The surface this binder covers on the copper-binding periplasmic protein CopC, from Rhodoblastus, is a small greasy patch ringed by charge. A short helical stretch supplies a methionine, neighbouring strands supply an alanine and two arginines, and nearby loops add charges of both signs. Every structure and every binding effect described here was computed; none was measured in a laboratory.

Target sequence: MQEKLRRRTLVSVLSFCAMVESASAHAHLQSANPAPDSIVATAPQEVWIAFSEAVEPSMSAIEIVGVQGPVAATGKAYVDQAAPAALIVKLAQPLPAGAYETRWRCVGKDSHAMRGSYHFEVRP

Starting binder, a minibinder of 84 residues: MSELERLERELFRRLLEYIKNPSEETLERFFEAFEAYQEALGLPPEEAMREVLKEAPKYTDDPAGFNAILDALFDYVDYAEEQQ

Computed backbone of the complex, before any changes:
């Protein structure tokens, strides 16, 4: 019962954010891991977001915020040269169980900037 | 493409140039674009942002500090465009 209610709540928030972000015609979020509005069983040690085009990593970022505040990363977000549209941040420790917000910003190769956010949950 | 969109792109392009090659010249070129952006939106000059961005290159090896500085600029841009 509570899991179904939480999923409905997360979907509603995600739908609103997705509508706002889809108004942009440039670099935008295509997929992510953990995915928006998802529940993952394995504590992730990294977060990635795949955008619709290559991004400038020095101007782009991913921040994870949990109940106890921002989650520590090992360094700046970066792109893998094999996948320059996938922005990655490695976490200092595996995420404990709980609800999280991913806040992201990106600047595409055409210098167009955008940002957004989504939620996910870690439930081992 | 609108005039505002063109000015915003120039703003971020020059920010990238400043971050890649920090100098008084690249900083001033960035603020030239920032002031043009502010003027197009009818906004007053912002001296606090100048002081914050002067320090940005010192934080290129400090991800938390660097991201806070860039997020402040993104917050300003979001605020400025919401006033339209």
């Amino acid at each position: 019962m509570q899991e179904k209610l939480r999923r409905r709540t997360l979907v509603s928030v995600l739908s609103f954010c997705a509508m706002v972000e889809s108004a942009s015609a440039h670099a935008h979020l295509q997929s992510a891991n953990p995915a928006p509005d998802s529940i993952v069983a394995t504590a992730p040690q990294e977060v990635w977001i795949a955008f619709s085009e290559a991004v400038e990593p020095s101007m782009s970022a991913i921040e994870i915020v949990g109940v106890q505040g921002p989650v520590a990363a090992t360094g700046k977000a970066y792109v893998d040269q094999a996948a320059p549209a996938a922005l990655i941040v490695k976490l200092a420790q595996p995420l404990p169980a709980g609800a999280y917000e991913t806040r992201w910003r990106c600047v595409g190769k055409d210098s167009h900037a955008m940002r957004g956010s989504y939620h996910f949950e870690v439930r081992p | 493409m609108s005039e505002l969109e063109r000015l915003e792109r120039e703003l971020f392009r020059r920010l990238l140039e400043y971050i890649k090659n920090p100098s008084e010249e690249t900083l001033e070129r960035f603020f030239e674009a920032f002031e043009a952006y502010q003027e197009a939106l009818g906004l007053p000059p912002e001296e606090a942002m100048r002081e914050v961005l002067k320090e940005a290159p010192k934080y290129t090896d400090d991800p938390a500090g660097f991201n806070a500085i860039l997020d402040a600029l993104f917050d300003y841009v979001d605020y400025a465009e919401e006033q339209q």

On the target, M59 and A113 form the greasy centre, R105 and R115 lie on the strands, and E56, K76 and D110 sit in the surrounding loops. The starting binder met this surface with two helices. From helix 1, F12, L15 and L16 covered the greasy centre, while R9 paired with target D110 and, like E5, hydrogen-bonded to target H26. From helix 4, D71 formed a salt bridge with target R105, and D75 and D78 did so with target R115. Binder F74 lay against both arginines and A113, L70 against M59 and R105, and N67 hydrogen-bonded to R105. P63 rested on target G75 and K76.

## Round 1: P63E

The substitution was P63->E, on helix 4 of the binder, where the proline lay against target G75 and K76. It was predicted to diminish binding greatly, so the starting design was kept. The model found no reliable placement for the variant. Glutamate's charge is opposite to that of K76, so the old contacts don't explain the loss.

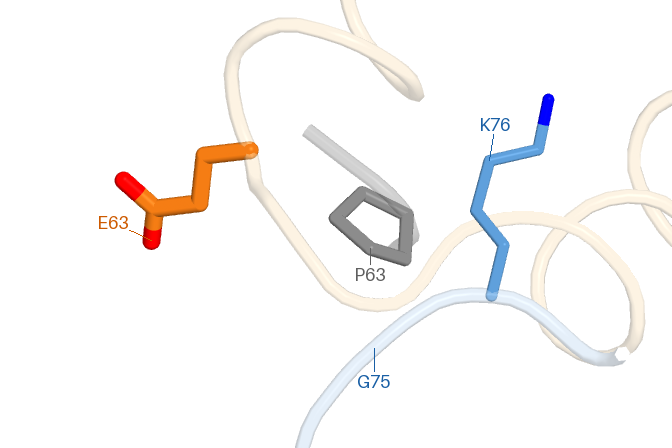
Binder P63->E, laid onto the earlier design's pose, near target G75 and K76; the old side chain is gray, the new one orange and the target's residues blue. The close-ups each come from a single predicted structure, whose polar contacts are dashed; the discussion ignores those that don't recur across predictions.

## Round 2: F30L

F30->L fell on binder helix 2, away from the interface, where the phenylalanine had no lasting contact with the target. Predicted binding stayed about the same, and the substitution was not carried forward. L30 did not touch the target either. Binder F12 lost its contact with target M59, a shift that the contacts at position 30 don't explain.

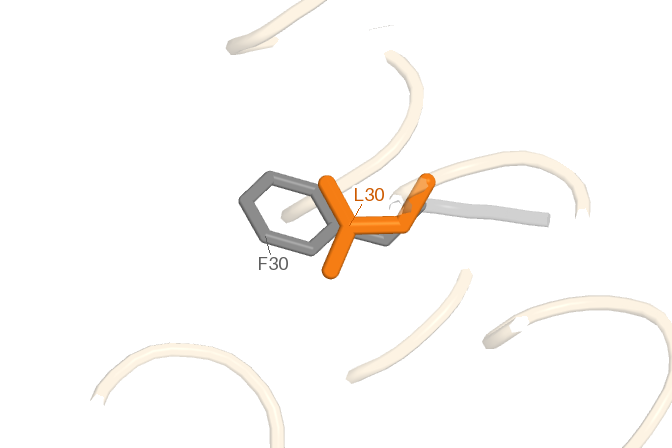
Binder F30->L, with no target residue close enough to be drawn.

## Round 3: L16Y + F66K + D78E

This round combined L16->Y + F66->K + D78->E. In the best design so far, still the starting one, L16 covered target E56 and M59, F66 only grazed S58 and K76, and D78 held a salt bridge with R115. The trio was predicted to diminish binding, and it was set aside. Its pose was too uncertain to read new contacts from. F66->K gave up an aromatic side chain for a charged one near target K76, also positive, which may have hurt, but the three changes were not separated here.

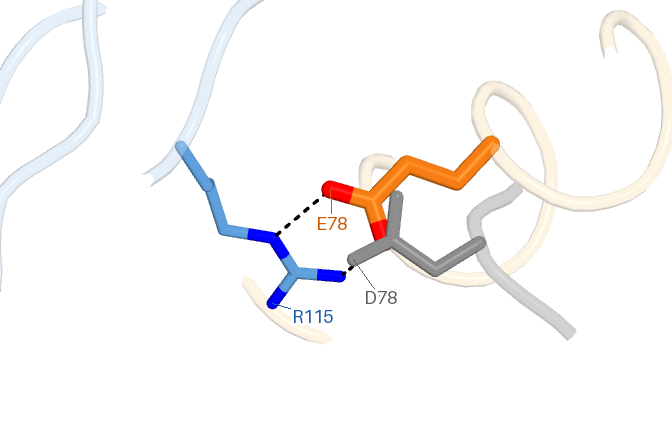
Binder D78->E beside target R115.

## Round 4: R9N + L15W + N67V + F74L

Four substitutions came together: R9->N + L15->W + N67->V + F74->L. The old R9 paired with target D110 and touched H26 and S111, L15 covered M59, N67 hydrogen-bonded to R105, and F74 lay against R105, A113 and R115. A large drop in binding was predicted, and the best design so far stood. No dependable pose emerged. The set removed the positive charge facing D110, a likely cost, though the blame can't be divided.

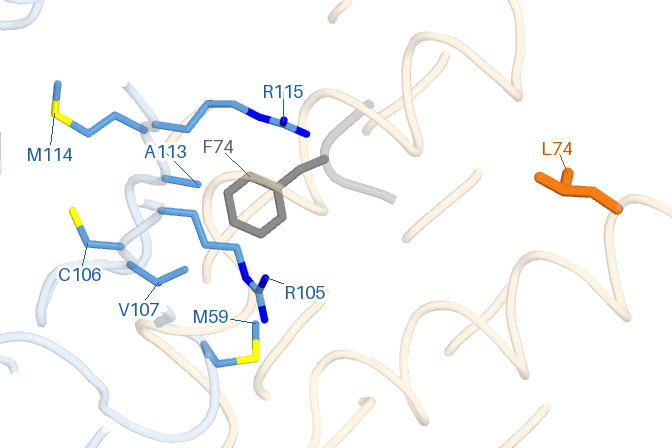
Binder F74->L, laid onto the earlier design's pose, near target M59, R105, V107, A113 and R115.

## Round 5: R9I + F12Y + F74I

The substitutions were R9->I + F12->Y + F74->I. R9 again brought its salt bridge to target D110, F12 covered M59 and A113, and F74 sat against R105, A113 and R115. Together they were predicted to diminish binding greatly, and none was kept. The variant's placement could not be trusted. F12->Y added a polar hydroxyl to a side chain facing greasy target residues, which may have been unwelcome, but its share is unknown.

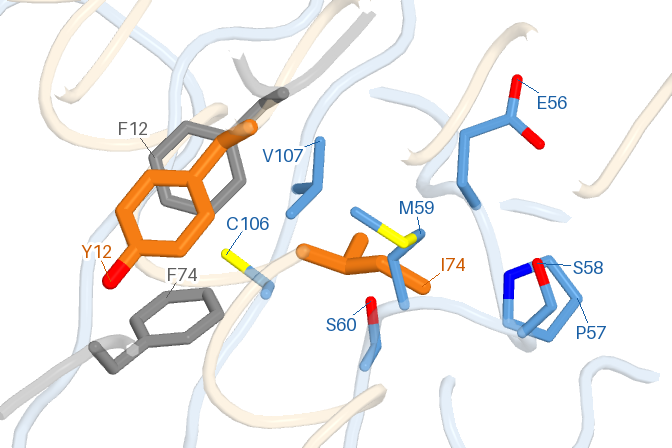
Binder F74->I and F12->Y, laid onto the earlier design's pose, near target E56, S58, M59 and V107.

## Round 6: F12Y + L15W + F66N + F74I

Here F12->Y + L15->W + F66->N + F74->I were made at once. F12 and L15 both covered target M59, with F12 also on A113; F66 skimmed S58 and K76; F74 spanned R105, A113 and R115. The combination was predicted to weaken binding severely, leaving the best design so far in place. No firm pose came out of the model. F74->I replaced a broad aromatic ring with a smaller side chain, perhaps leaving the arginines less well covered.

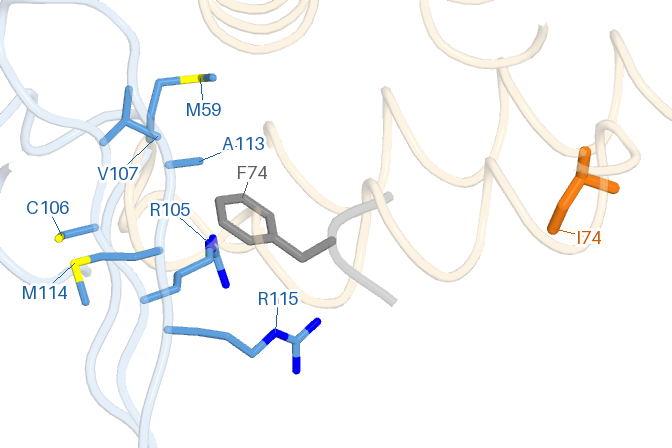
Binder F74->I, laid onto the earlier design's pose, near target M59, R105, V107, A113 and R115.

## Round 7: E5R + L16F + D75R

The round tested E5->R + L16->F + D75->R. E5 hydrogen-bonded to target H26, L16 covered E56 and M59, and D75 formed a salt bridge with R115. Binding was predicted to diminish by a large margin, and the set was dropped. The variant had no trustworthy pose. D75->R turned an attraction to target R115 into a meeting of two positive charges, a probable contributor.

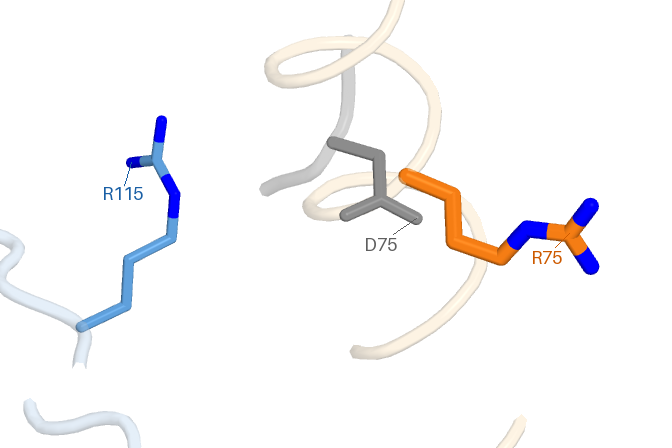
Binder D75->R beside target R115.

## Round 8: P63Y + N67Y + L70I + D71L

All four substitutions, P63->Y + N67->Y + L70->I + D71->L, fell on binder helix 4. P63 touched target G75 and K76, N67 hydrogen-bonded to R105, L70 lay on M59 and R105, and D71 formed a salt bridge with R105. The group was predicted to diminish binding greatly and went no further. Its placement remained unsettled. Losing D71's negative charge opposite R105 probably mattered, though no single change was isolated.

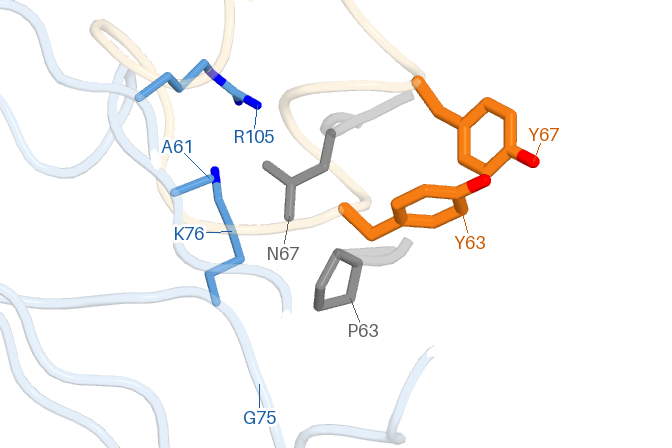
Binder P63->Y and N67->Y, laid onto the earlier design's pose, near target A61, G75, K76 and R105.

## Round 9: R13L + T60V + L70I

The substitutions were R13->L + T60->V + L70->I. Before them, R13 only brushed target S111, T60 in a binder loop only brushed K76, and L70 lay against M59 and R105. The trio was predicted to boost binding, and all three were carried forward. L13 and V60 still grazed the same target residues. I70 kept R105 but lost M59, as did F12. Fewer contacts don't explain a gain, and the credit can't be assigned.

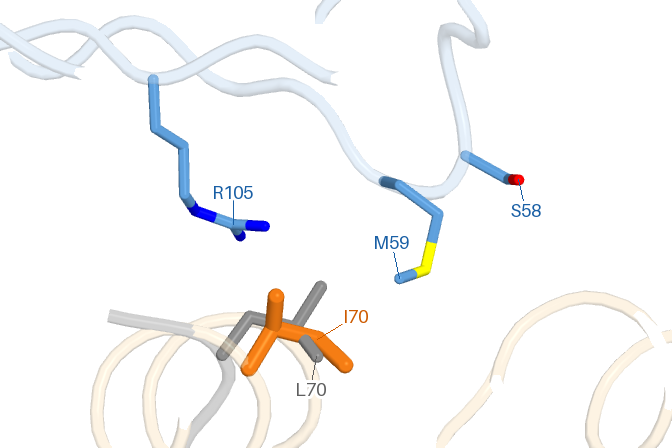
Binder L70->I near target S58, M59 and R105.

## Round 10: L16Y

L16->Y was tried alone on the new best design, where the leucine covered target E56 and M59. Binding was predicted to hold about level, so L16 was retained. Y16 touched the same two target residues. Tyrosine is large and partly greasy, which may be why it could stand in for leucine against M59.

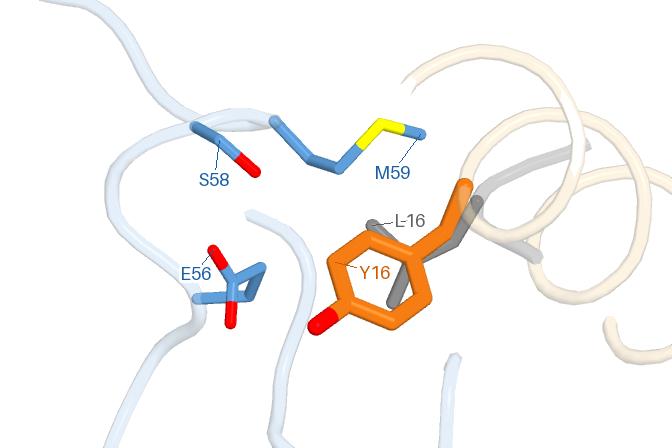
Binder L16->Y near target E56, S58 and M59.

## Round 11: F12I + L13H + V60W + F74K

This round joined F12->I + L13->H + V60->W + F74->K. F12 now touched target A113 alone, L13 and V60 made only glancing contact with S111 and K76, and F74 lay against R105, V107, A113 and R115. Together they were predicted to diminish binding greatly, and the best design so far was unchanged. The model gave no reliable pose. F74->K set a positive charge where target R105 and R115 are already positive, a likely source of repulsion.

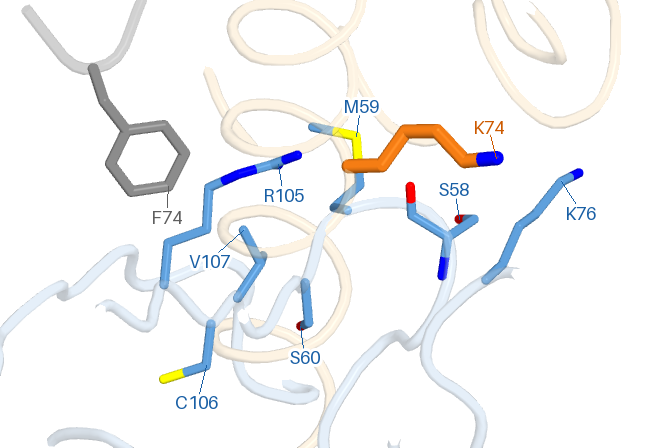
Binder F74->K, laid onto the earlier design's pose, near target M59, K76, R105 and V107.

## Round 12: M1V + R9F + L16D + I70V

M1->V + R9->F + L16->D + I70->V were made together. M1 had no lasting target contact. R9 formed a salt bridge with target D110 and also engaged S111 and H112; L16 covered E56 and M59; I70 lay on R105. Binding was predicted to fall sharply, and nothing was adopted. No new contacts could be read with confidence. L16->D put a negative charge near target E56, also negative, which plausibly hurt.

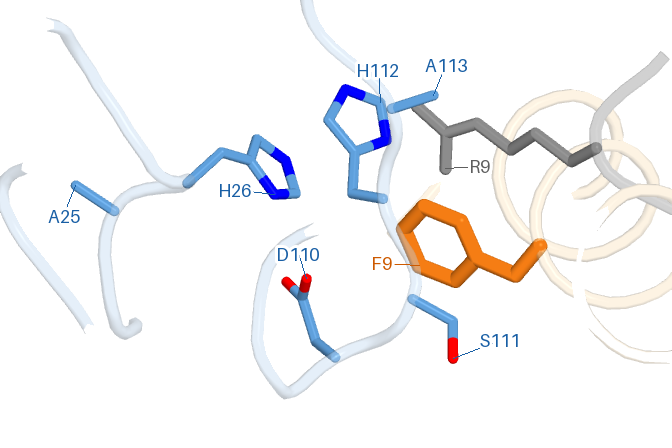
Binder R9->F near target H26, D110, S111, H112 and A113.

## Round 13: D78E

D78->E was tested alone, at the helix 4 position where the aspartate formed a salt bridge with target R115. It was predicted to boost binding, and E78 joined the best design so far. The salt bridge to R115 remained. Glutamate carries the same charge on a longer side chain, which may have let it meet the arginine more easily.

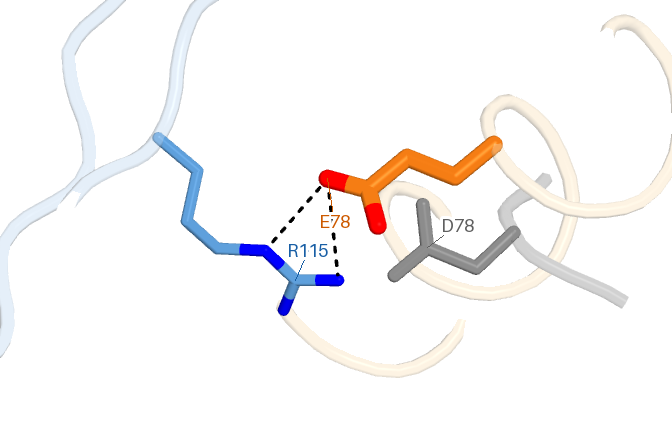
Binder D78->E beside target R115.

## Round 14: F12I + L16N + E78L + E81Q

The substitutions were F12->I + L16->N + E78->L + E81->Q. F12 covered target A113, L16 covered E56 and M59, E78 held its salt bridge with R115, and E81 had no steady partner on the target. The set was predicted to diminish binding greatly and was rejected. Its pose was not dependable. E78->L removed the negative charge opposite R115, one probable cost among several changes.

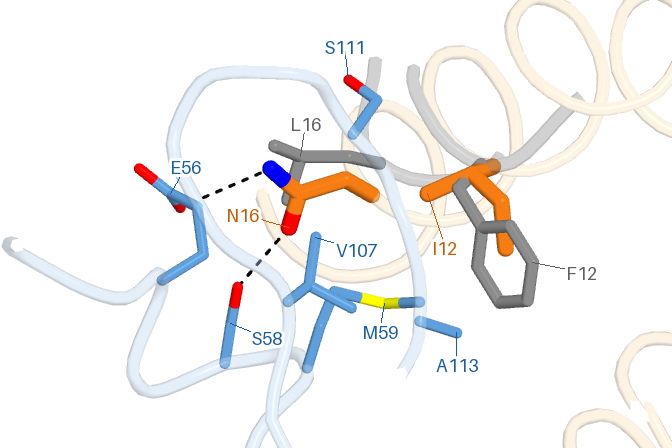
Binder F12->I and L16->N near target E56, M59, S111 and A113.

## Round 15: L13R + L16Y + P63E + V77T

Four substitutions arrived together: L13->R + L16->Y + P63->E + V77->T. L13 barely reached target S111, L16 covered E56 and M59, P63 touched K76, and V77 had no steady target contact. The combination was predicted to boost binding, and all four were carried forward. R13 now lay firmly on S111, Y16 and E63 kept their predecessors' contacts, and I70 regained M59, while binder K20 lost a salt bridge with target E56. E63's charge suits K76, but Round 1 shows that this alone can't account for the gain.

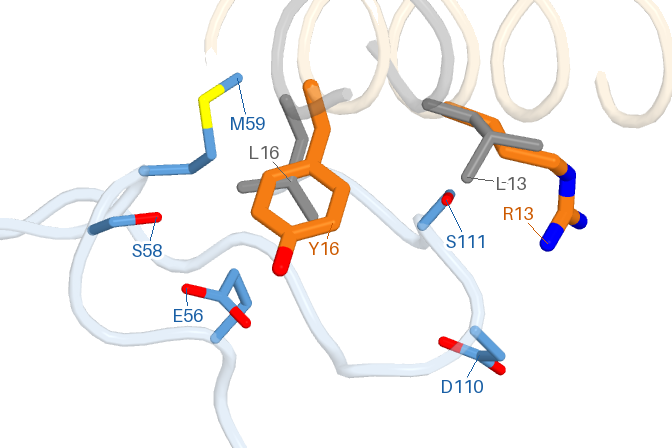
Binder L16->Y and L13->R near target E56, M59, D110 and S111.

## Round 16: F66K + D75E + E82D

The round combined F66->K + D75->E + E82->D. F66 lightly touched target S58 and M59, D75 formed a salt bridge with R115, and E82 had no lasting target contact. A large loss of binding was predicted, and the best design so far stayed as it was. The variant had no settled pose. D75->E and E82->D both kept their charge, so F66->K, which put a charge near greasy M59, is the likelier culprit, but it was not tested alone.

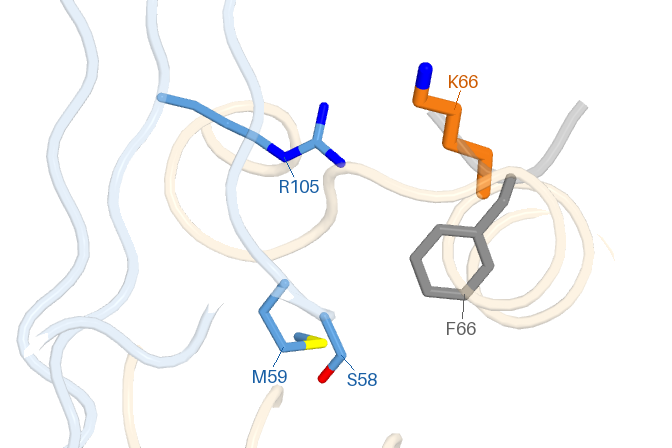
Binder F66->K, laid onto the earlier design's pose, near target S58, M59 and R105.

## Round 17: E8Q + Y16I + E63K + Q83M

E8->Q + Y16->I + E63->K + Q83->M were tried together. E8 grazed target A113, Y16 covered E56 and M59, E63 lay on K76, and Q83 touched nothing steadily. The group was predicted to diminish binding greatly, and none was kept. Q8 still grazed A113 and M83 stayed free. I16 held M59 but lost E56, K63 touched both G75 and K76, and F12 regained M59. With most contacts intact, they don't explain so large a fall.

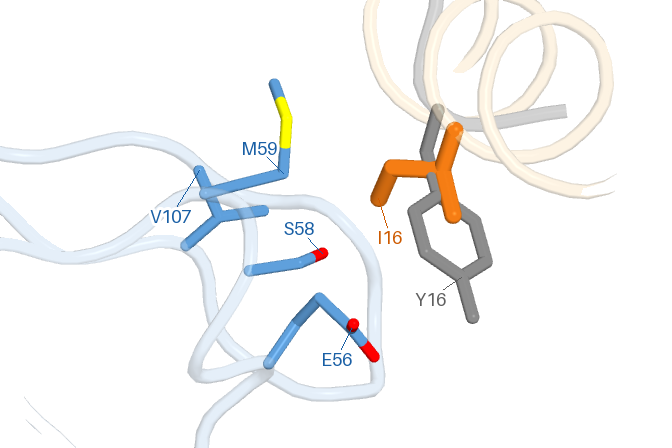
Binder Y16->I near target E56, S58, M59 and V107.

## The design that came through

The best design overall was the one from Round 15. Compared with the start, it carries L16->Y, T60->V, P63->E, L70->I, V77->T and D78->E; position 13 is arginine again. Its predicted binding is far stronger than the starting design's, and its modelled interface is confident.

Final binder sequence: MSELERLERELFRRLYEYIKNPSEETLERFFEAFEAYQEALGLPPEEAMREVLKEAPKYVDDEAGFNAIIDALFDYTEYAEEQQ

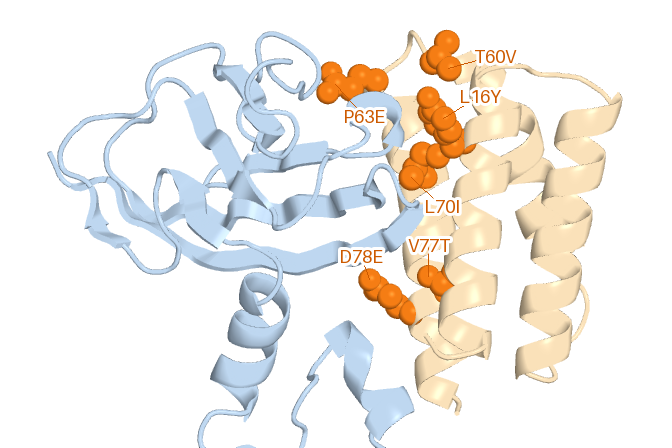
The whole final complex, with the target pale blue, the binder pale orange and the side chains that differ from the start shown as orange spheres.

## What this target wants from a binder

The predictions favor negative charge on helix 4 facing target R105 and R115. D71, D75 and E78 fill that role in the final design, and D71 also hydrogen-bonds to R115 through its backbone. Only D78->E was isolated, and the longer acid was preferred there. Variants that lost the charge at 71, 75 or 78 all fared far worse, though always alongside other changes.

Between those acids, the predictions favor a large aromatic at position 74. Leucine, isoleucine and lysine there all belonged to badly losing sets. N67, hydrogen-bonded to target R105, is also best left alone on present evidence, and I70 suits the greasy side of the patch.

On helix 1, the predictions favor arginine at position 9 to pair with target D110, with F12 and L15 kept greasy over A113 and M59. Position 16 accepts leucine or tyrosine over M59; its polar or acidic replacements appeared only in losing combinations. F66, despite its light contact, was never replaced without a loss.

Position 63 calls for the most caution: glutamate failed alone in the starting design yet belonged to a winning set later, so its value seems to depend on its surroundings. Above all, the predictions advise against placing positive charge next to R105 and R115, or giving up the greasy cover over M59 and A113.